Mutating a nanobody against a Kitasatospora anti-sigma factor antagonist

The target's only tryptophan lies one residue from the end of its chain, in a loop where it meets the framework of a nanobody. The target is an anti-sigma factor antagonist from an unclassified Kitasatospora, possibly one domain of the full protein. Nothing here has been tested at the bench: structures and effects on binding alike come from computation.

Target sequence: MFNAHMGRVGPGVVVLALEGELDYHSVVQVDEALAAVQEDGPVNVLIADCAALDYCDSTGVSALIRCYTAVQGAGGSFRIAEIPANLGRMFEITGLSSLFTCHDTVAAALKDVAAQAGDGSDEAGAAVPSELTEEGQWR

Starting nanobody: EVQLVESGGGLVQTGGSLRLSCTASGSLERFFGLGWYRQVPGTQYELVAGIFTQNDTFYEDSVKGRFTISRDNAKNTLYLQMNSLKPEDTGMYYCAGLRGRPRFTSWGQGTQVTVSS

Co-folded model of the target and the binder:
């Protein structure tokens, strides 16, 4: 069984948790999850968490490239956490490693995102406001 | 819809400790990520600590070494152990869970922590 879950961890910061086998049968779930979260609100950073990803073939890689393209096209960035060794090797061989920023863990990716956000992005009030409503939803 | 309810907040002196609890109305295992956020008055909400897949943990730099996030799946409860508390830790603390559609993230209503000099 495959699952693709999106969750917001900050203003415009989304984690995509991939569980099981990402292949021809399951890639549509990734496409649908991404479309839903982009319709819900901005996605400035998408982090694909691969810790529970058991299998990924070339069809699965194509779905990840579509995630990258969709997020980049909307002005955001795409990152991968805990990439499986065989997928990482495939990215190296095909030259895709220059497209995807890879991190050891989701926590490492979040620290990197936080460091970039604190690097003067909010000093003049120019950044997209980030705020949690009283009901606990991001804007 | 899974509800999250925080408890354990209160007034404590500088150097003191508190343990926050967050109890879910359903299985905590349905969340692929769990976290504690805080809002210091006049500031934005910030992720203080989180647990992600494979027990991957995140701590904001200002609390690292003082706060410990943990969970008890049998009790459907997420915890935040807060030690060596400082006045700047004062704020409203919220529990959150990443769950996917339709809301993507479930939030509690918060518990107040006040650290006096």

Residues are numbered sequentially along each chain, without an antibody numbering scheme. In the starting model, the nanobody's Y37 and W107 flank target W138, while CDR1 and CDR3 lie along the target strand from H5 to G10. CDR2 reaches target D49 and the helix that begins at V106.

Introduce D56N into CDR2 and the prediction is a decline in binding. The aspartate rests against target T105 and hydrogen-bonds to the backbone of V106 and A107, whereas the asparagine variant cannot be placed reliably. Backbone NH groups at the start of a helix favor a negative partner, which a neutral amide probably replaces poorly. The starting design is kept.

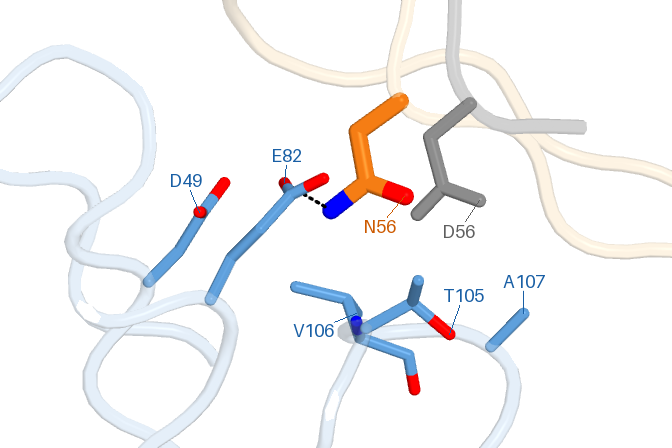
D56N near target T105, V106 and A107, with the old side chain in gray, the new one in orange and target residues in blue. In every panel, a dashed line is a polar contact in that particular model; the text goes by what most predictions agree on, which may be fewer bonds.

Given F52I, also in CDR2, the model expects binding that is greatly diminished. The phenylalanine covers a hydrophobic patch formed by target V9, V106 and L110, and with isoleucine no dependable arrangement emerges. A shorter, branched side chain presumably cannot span the patch as a ring does, and F52 stays.

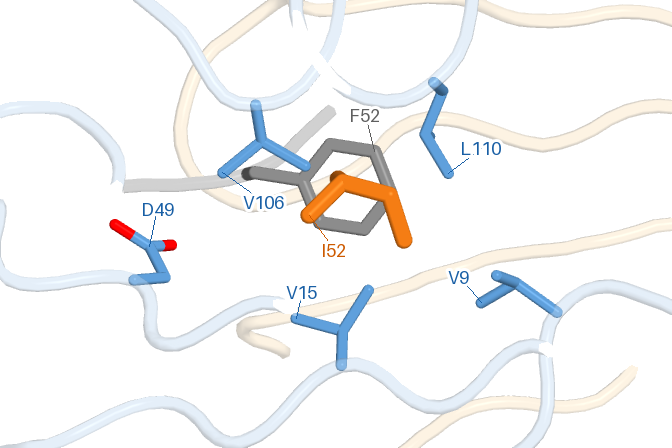
F52I among target V9, V106 and L110.

The complex formed with the binder bearing T57I is likely tighter than with the best design so far. Both threonine and isoleucine at this CDR2 position only graze target A107, so the contacts do not explain the gain. T57I is carried forward.

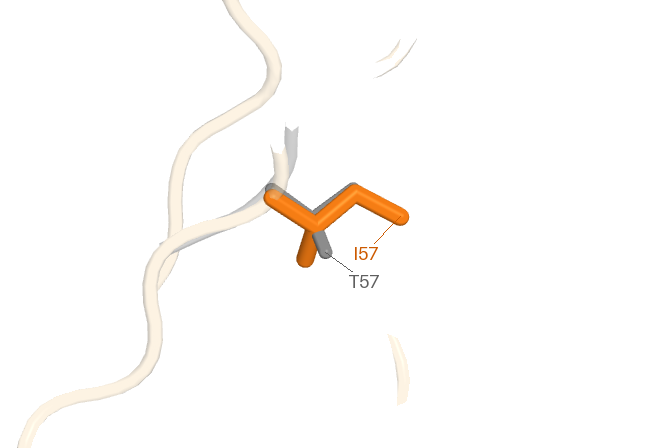
T57I, with no target residue close enough to be drawn.

Put R103E into CDR3 and what follows is a steep fall in predicted binding. The arginine hydrogen-bonds to the backbone of target E135, and the glutamate variant has no trustworthy position on the target. Glutamate cannot donate to a backbone carbonyl and may be repelled by this acidic tail. The mutation is dropped.

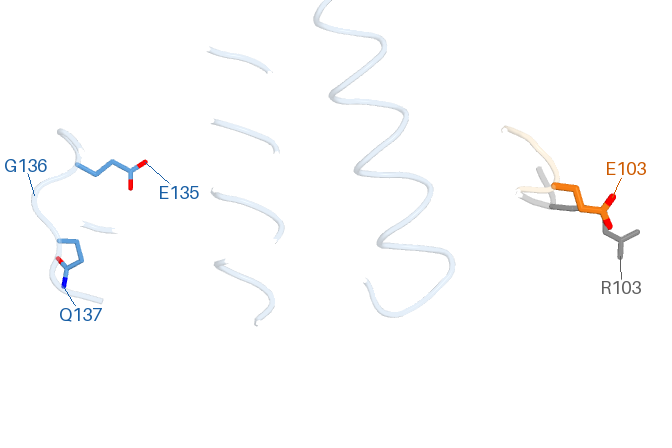
R103E beside target E135, G136 and Q137.

With T105L in the nanobody's CDR3, the model expects much weaker binding. The threonine forms a hydrogen bond to the backbone of target R8, and the leucine variant yields no reliable complex. Loss of the hydroxyl and the added bulk could each be responsible, and threonine is retained.

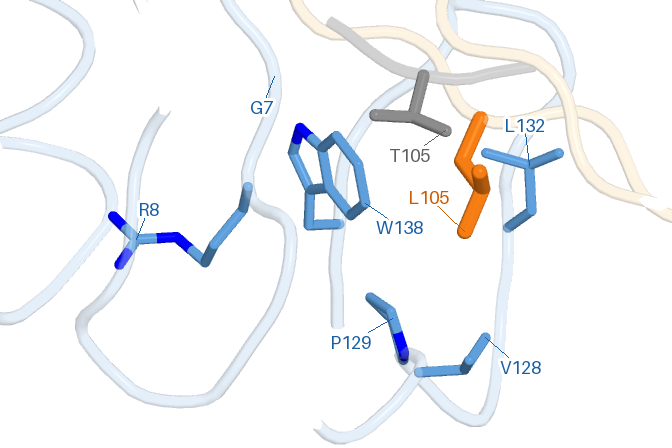
T105L near target G7, R8, L132 and W138.

The complex with E29S/F32Y/F52V is likely far looser than with the best design so far. In CDR1, E29 has no lasting contact, while F32 lies against target H5, M6, V15 and A17. The CDR2 mutation again removes the ring from the V9, V106 and L110 patch. The model cannot settle on a placement, and although this echoes F52I, no single mutation can be blamed. None is kept.

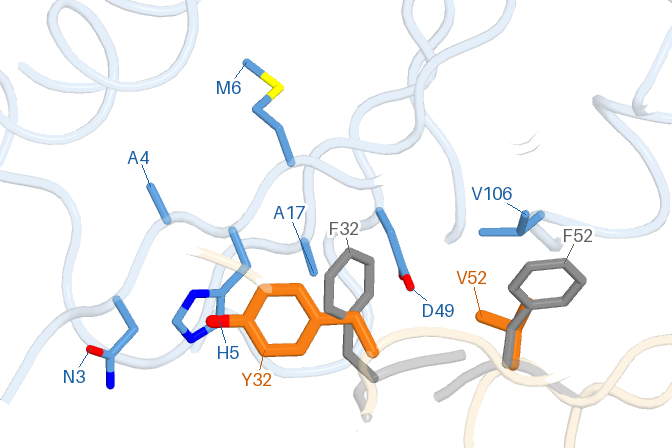
F32Y and F52V, laid onto the earlier design's pose, near target H5, M6, A17, D49 and V106.

Introduce G100L into CDR3 and the result is a large predicted decline in binding. The glycine pairs its backbone with that of target M6, and the leucine variant finds no convincing fit. In this orientation there may be too little room for a side chain so near the strand, and the design is set aside.

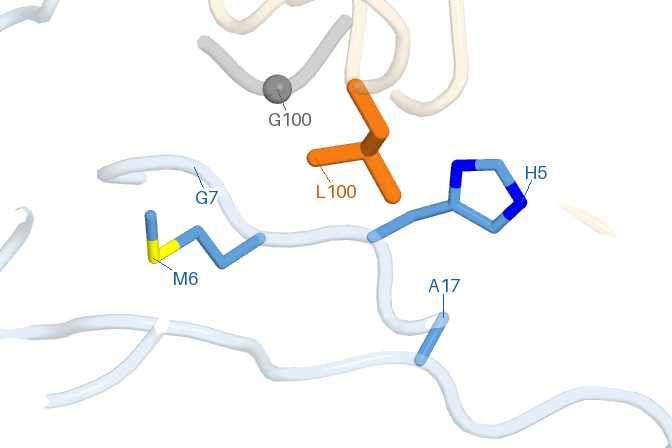
G100L beside target H5, M6, G7 and A17.

Given F32Y alone, the model expects binding that is sharply diminished. The CDR1 phenylalanine sits against target H5, M6, V15 and A17, and adding a hydroxyl leaves the placement uncertain. With the rest of the binder unchanged, that polar group may be unable to reach a partner. The T57I design remains the best so far.

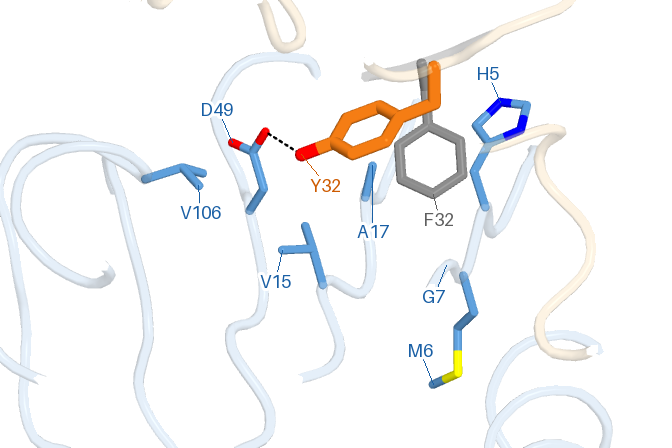
F32Y near target H5, M6, V15, A17 and D49.

The binder bearing G33F/T53K/D56N likely forms a much looser complex than the best design so far. G33 in CDR1 has no persistent contact, T53 in CDR2 hydrogen-bonds to target D49, and D56 holds the start of the helix. No credible complex is modelled for the variant. D56N is already unfavorable alone, so this design, which is discarded, says little about the other two mutations.

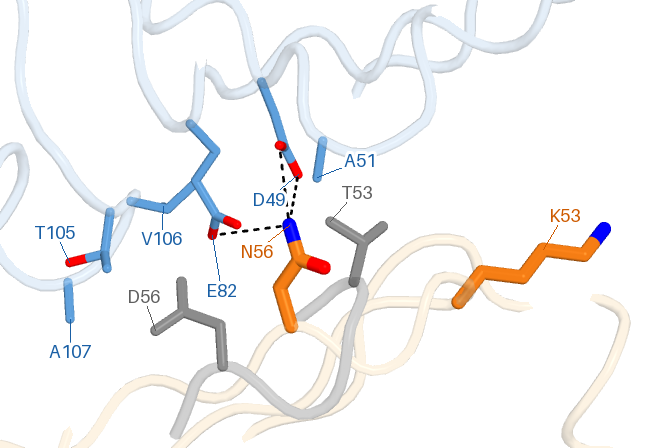
D56N and T53K near target D49, E82, T105, V106 and A107.

Introduce F32Y/T53K/G100L and the prediction is an improvement in binding. The nanobody shifts on the target. Y32 keeps V15, gives up H5, M6 and A17, and hydrogen-bonds to D49. K53 replaces the threonine's hydrogen bond with salt bridges to target D49 and E82, and L100 trades the backbone pairing with M6 for side-chain contact with H5. Elsewhere, the nanobody's Q44 and Y45 reach P11 and its R101 moves from A36 to H5, while Y45 leaves E131 and L98 leaves V9.

F32Y and G100L are each strongly unfavorable alone, so their effect evidently depends on context. The shift may give the hydroxyl a partner and the leucine room, but T53K is not tested alone and no one mutation earns the credit. All three are carried forward.

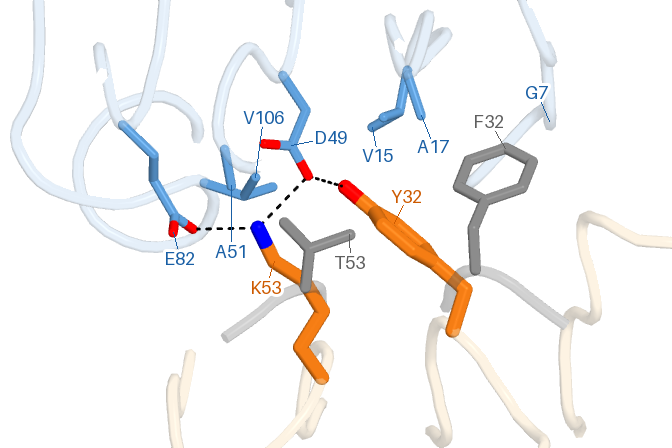
F32Y and T53K near target V15, D49 and E82.

Given K53R/L100T/F104Y, spanning CDR2 and CDR3, the model expects far weaker binding. R53 preserves the bridges to target D49 and E82 and adds contact with A51, and T100 still meets H5. Y104 brushes Q137, where F104 by now has no steady partner. Y32 regains A17, but the nanobody's R101 loses a salt bridge to target E19. That loss may contribute, though the contacts hardly account for so large a decline. The three mutations are dropped.

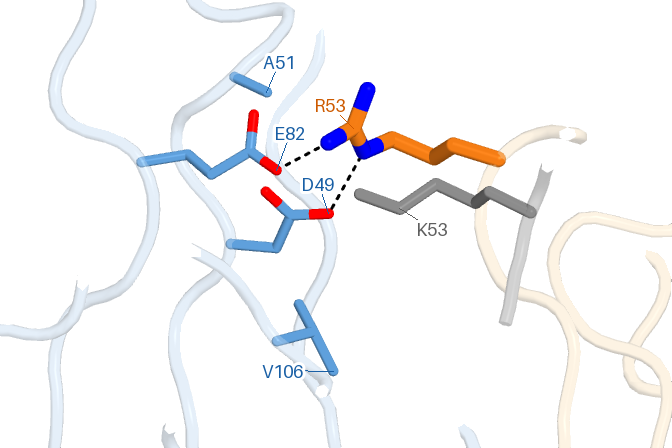
K53R near target D49, A51 and E82.

The complex with K53W is likely far looser than with the best design so far. The CDR2 lysine bridges target D49 and E82, and the tryptophan variant cannot be positioned with any certainty. A bulky, uncharged ring is probably a poor match for this acidic pair, and lysine stays.

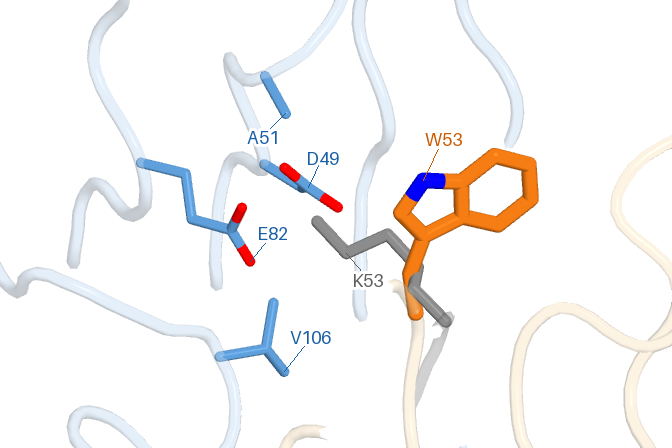
K53W, laid onto the earlier design's pose, near target D49, A51 and E82.

Put G33F into CDR1 by itself and what follows is a predicted improvement in binding. Where glycine has no steady contact, the new ring lies against target V9. The nanobody's F52 also gains A107, while Y45 loses P11. The phenylalanine plausibly covers hydrophobic surface that L98 vacated in the shift. Once part of an unfavorable triple, G33F is carried forward in this new setting.

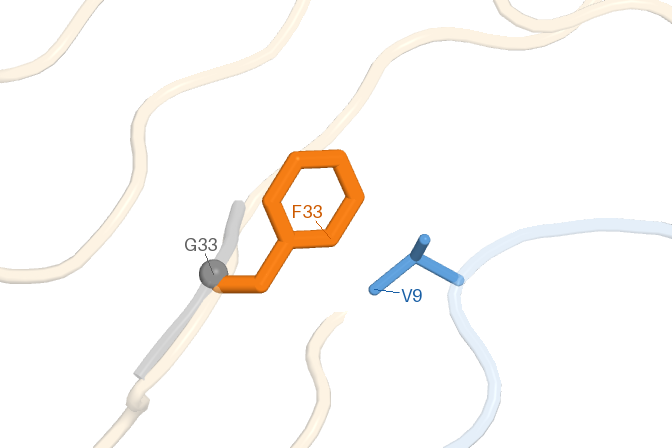
G33F beside target V9.

With R103E on this background, the model expects greatly diminished binding. The CDR3 arginine now lies along target M6 and forms a salt bridge with D40. Glutamate loses the bridge and only skims M6 and G7, and the nanobody's Q44 parts from P11. In both orientations the charge reversal brings an acid toward an acidic part of the target, which may explain both declines. R103 is retained.

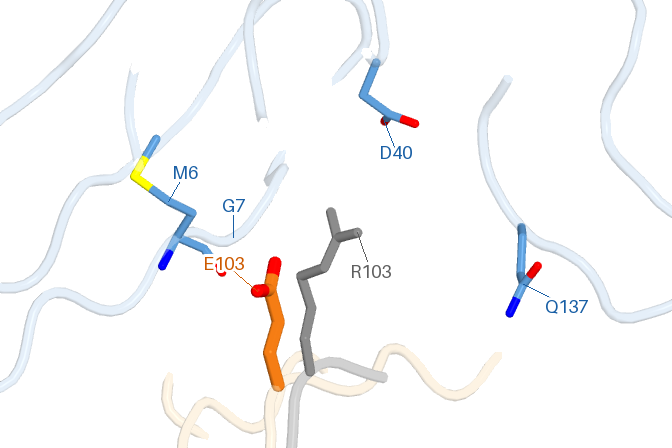
R103E near target M6, G7 and D40.

The complex with D56N is likely looser than with the best design so far. Here the CDR2 aspartate hydrogen-bonds to target T105 and the backbone of V106 and A107, though it sits near the like charge of E82. Asparagine removes that repulsion but keeps only a nonpolar contact with T105. The nanobody's Y45 gains V128 and F58 gains A114, while W107 loses G136. The bonds at the helix start seem to outweigh the repulsion, and D56 stays.

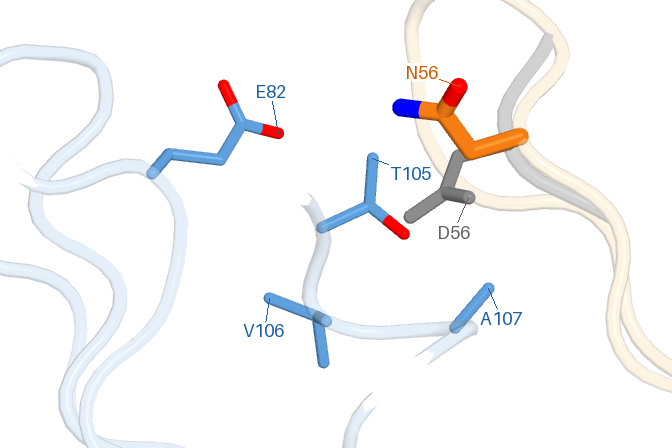
D56N near target E82, T105, V106 and A107.

The best design overall carries F32Y/F33/T53K/T57I/G100L, with F33 supplied by G33F. It is predicted to bind far better than the starting nanobody, and its interface is modelled with confidence.

Final nanobody: EVQLVESGGGLVQTGGSLRLSCTASGSLERFYFLGWYRQVPGTQYELVAGIFKQNDIFYEDSVKGRFTISRDNAKNTLYLQMNSLKPEDTGMYYCAGLRLRPRFTSWGQGTQVTVSS

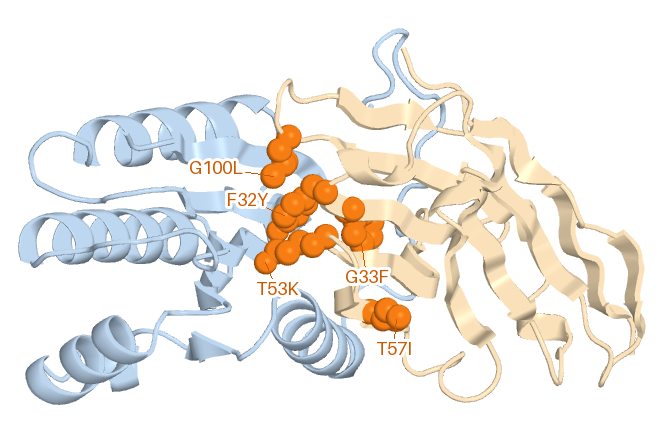
The whole final complex, with the target in pale blue, the binder in pale orange and side chains that differ from the start as orange spheres.

Against this target, the predictions favor aromatic rings over the hydrophobic surface: binder F33 on V9, and F52 on V106, A107 and L110. They favor aspartate at binder position 56 for the start of the helix, and positive side chains facing the target's acids, with K53 at D49 and E82 and R103 at D40. Binder Y32, bonded to D49, and L100, against H5, are favored when introduced together with K53, and I57 helps for reasons the contacts do not reveal. Untested by mutation, binder R101 pairs with E19, F58 lies along the helix, Y37 holds V9, and Y45 and W107 flank W138.

The substitutions to avoid, by the same predictions, are a smaller, branched residue at binder position 52, tryptophan at 53, asparagine at 56, glutamate at 103 and, at least in the original orientation, leucine at 105. Mutations at 32 and 100 are best judged in combination, since their predicted effect changes with the rest of the interface.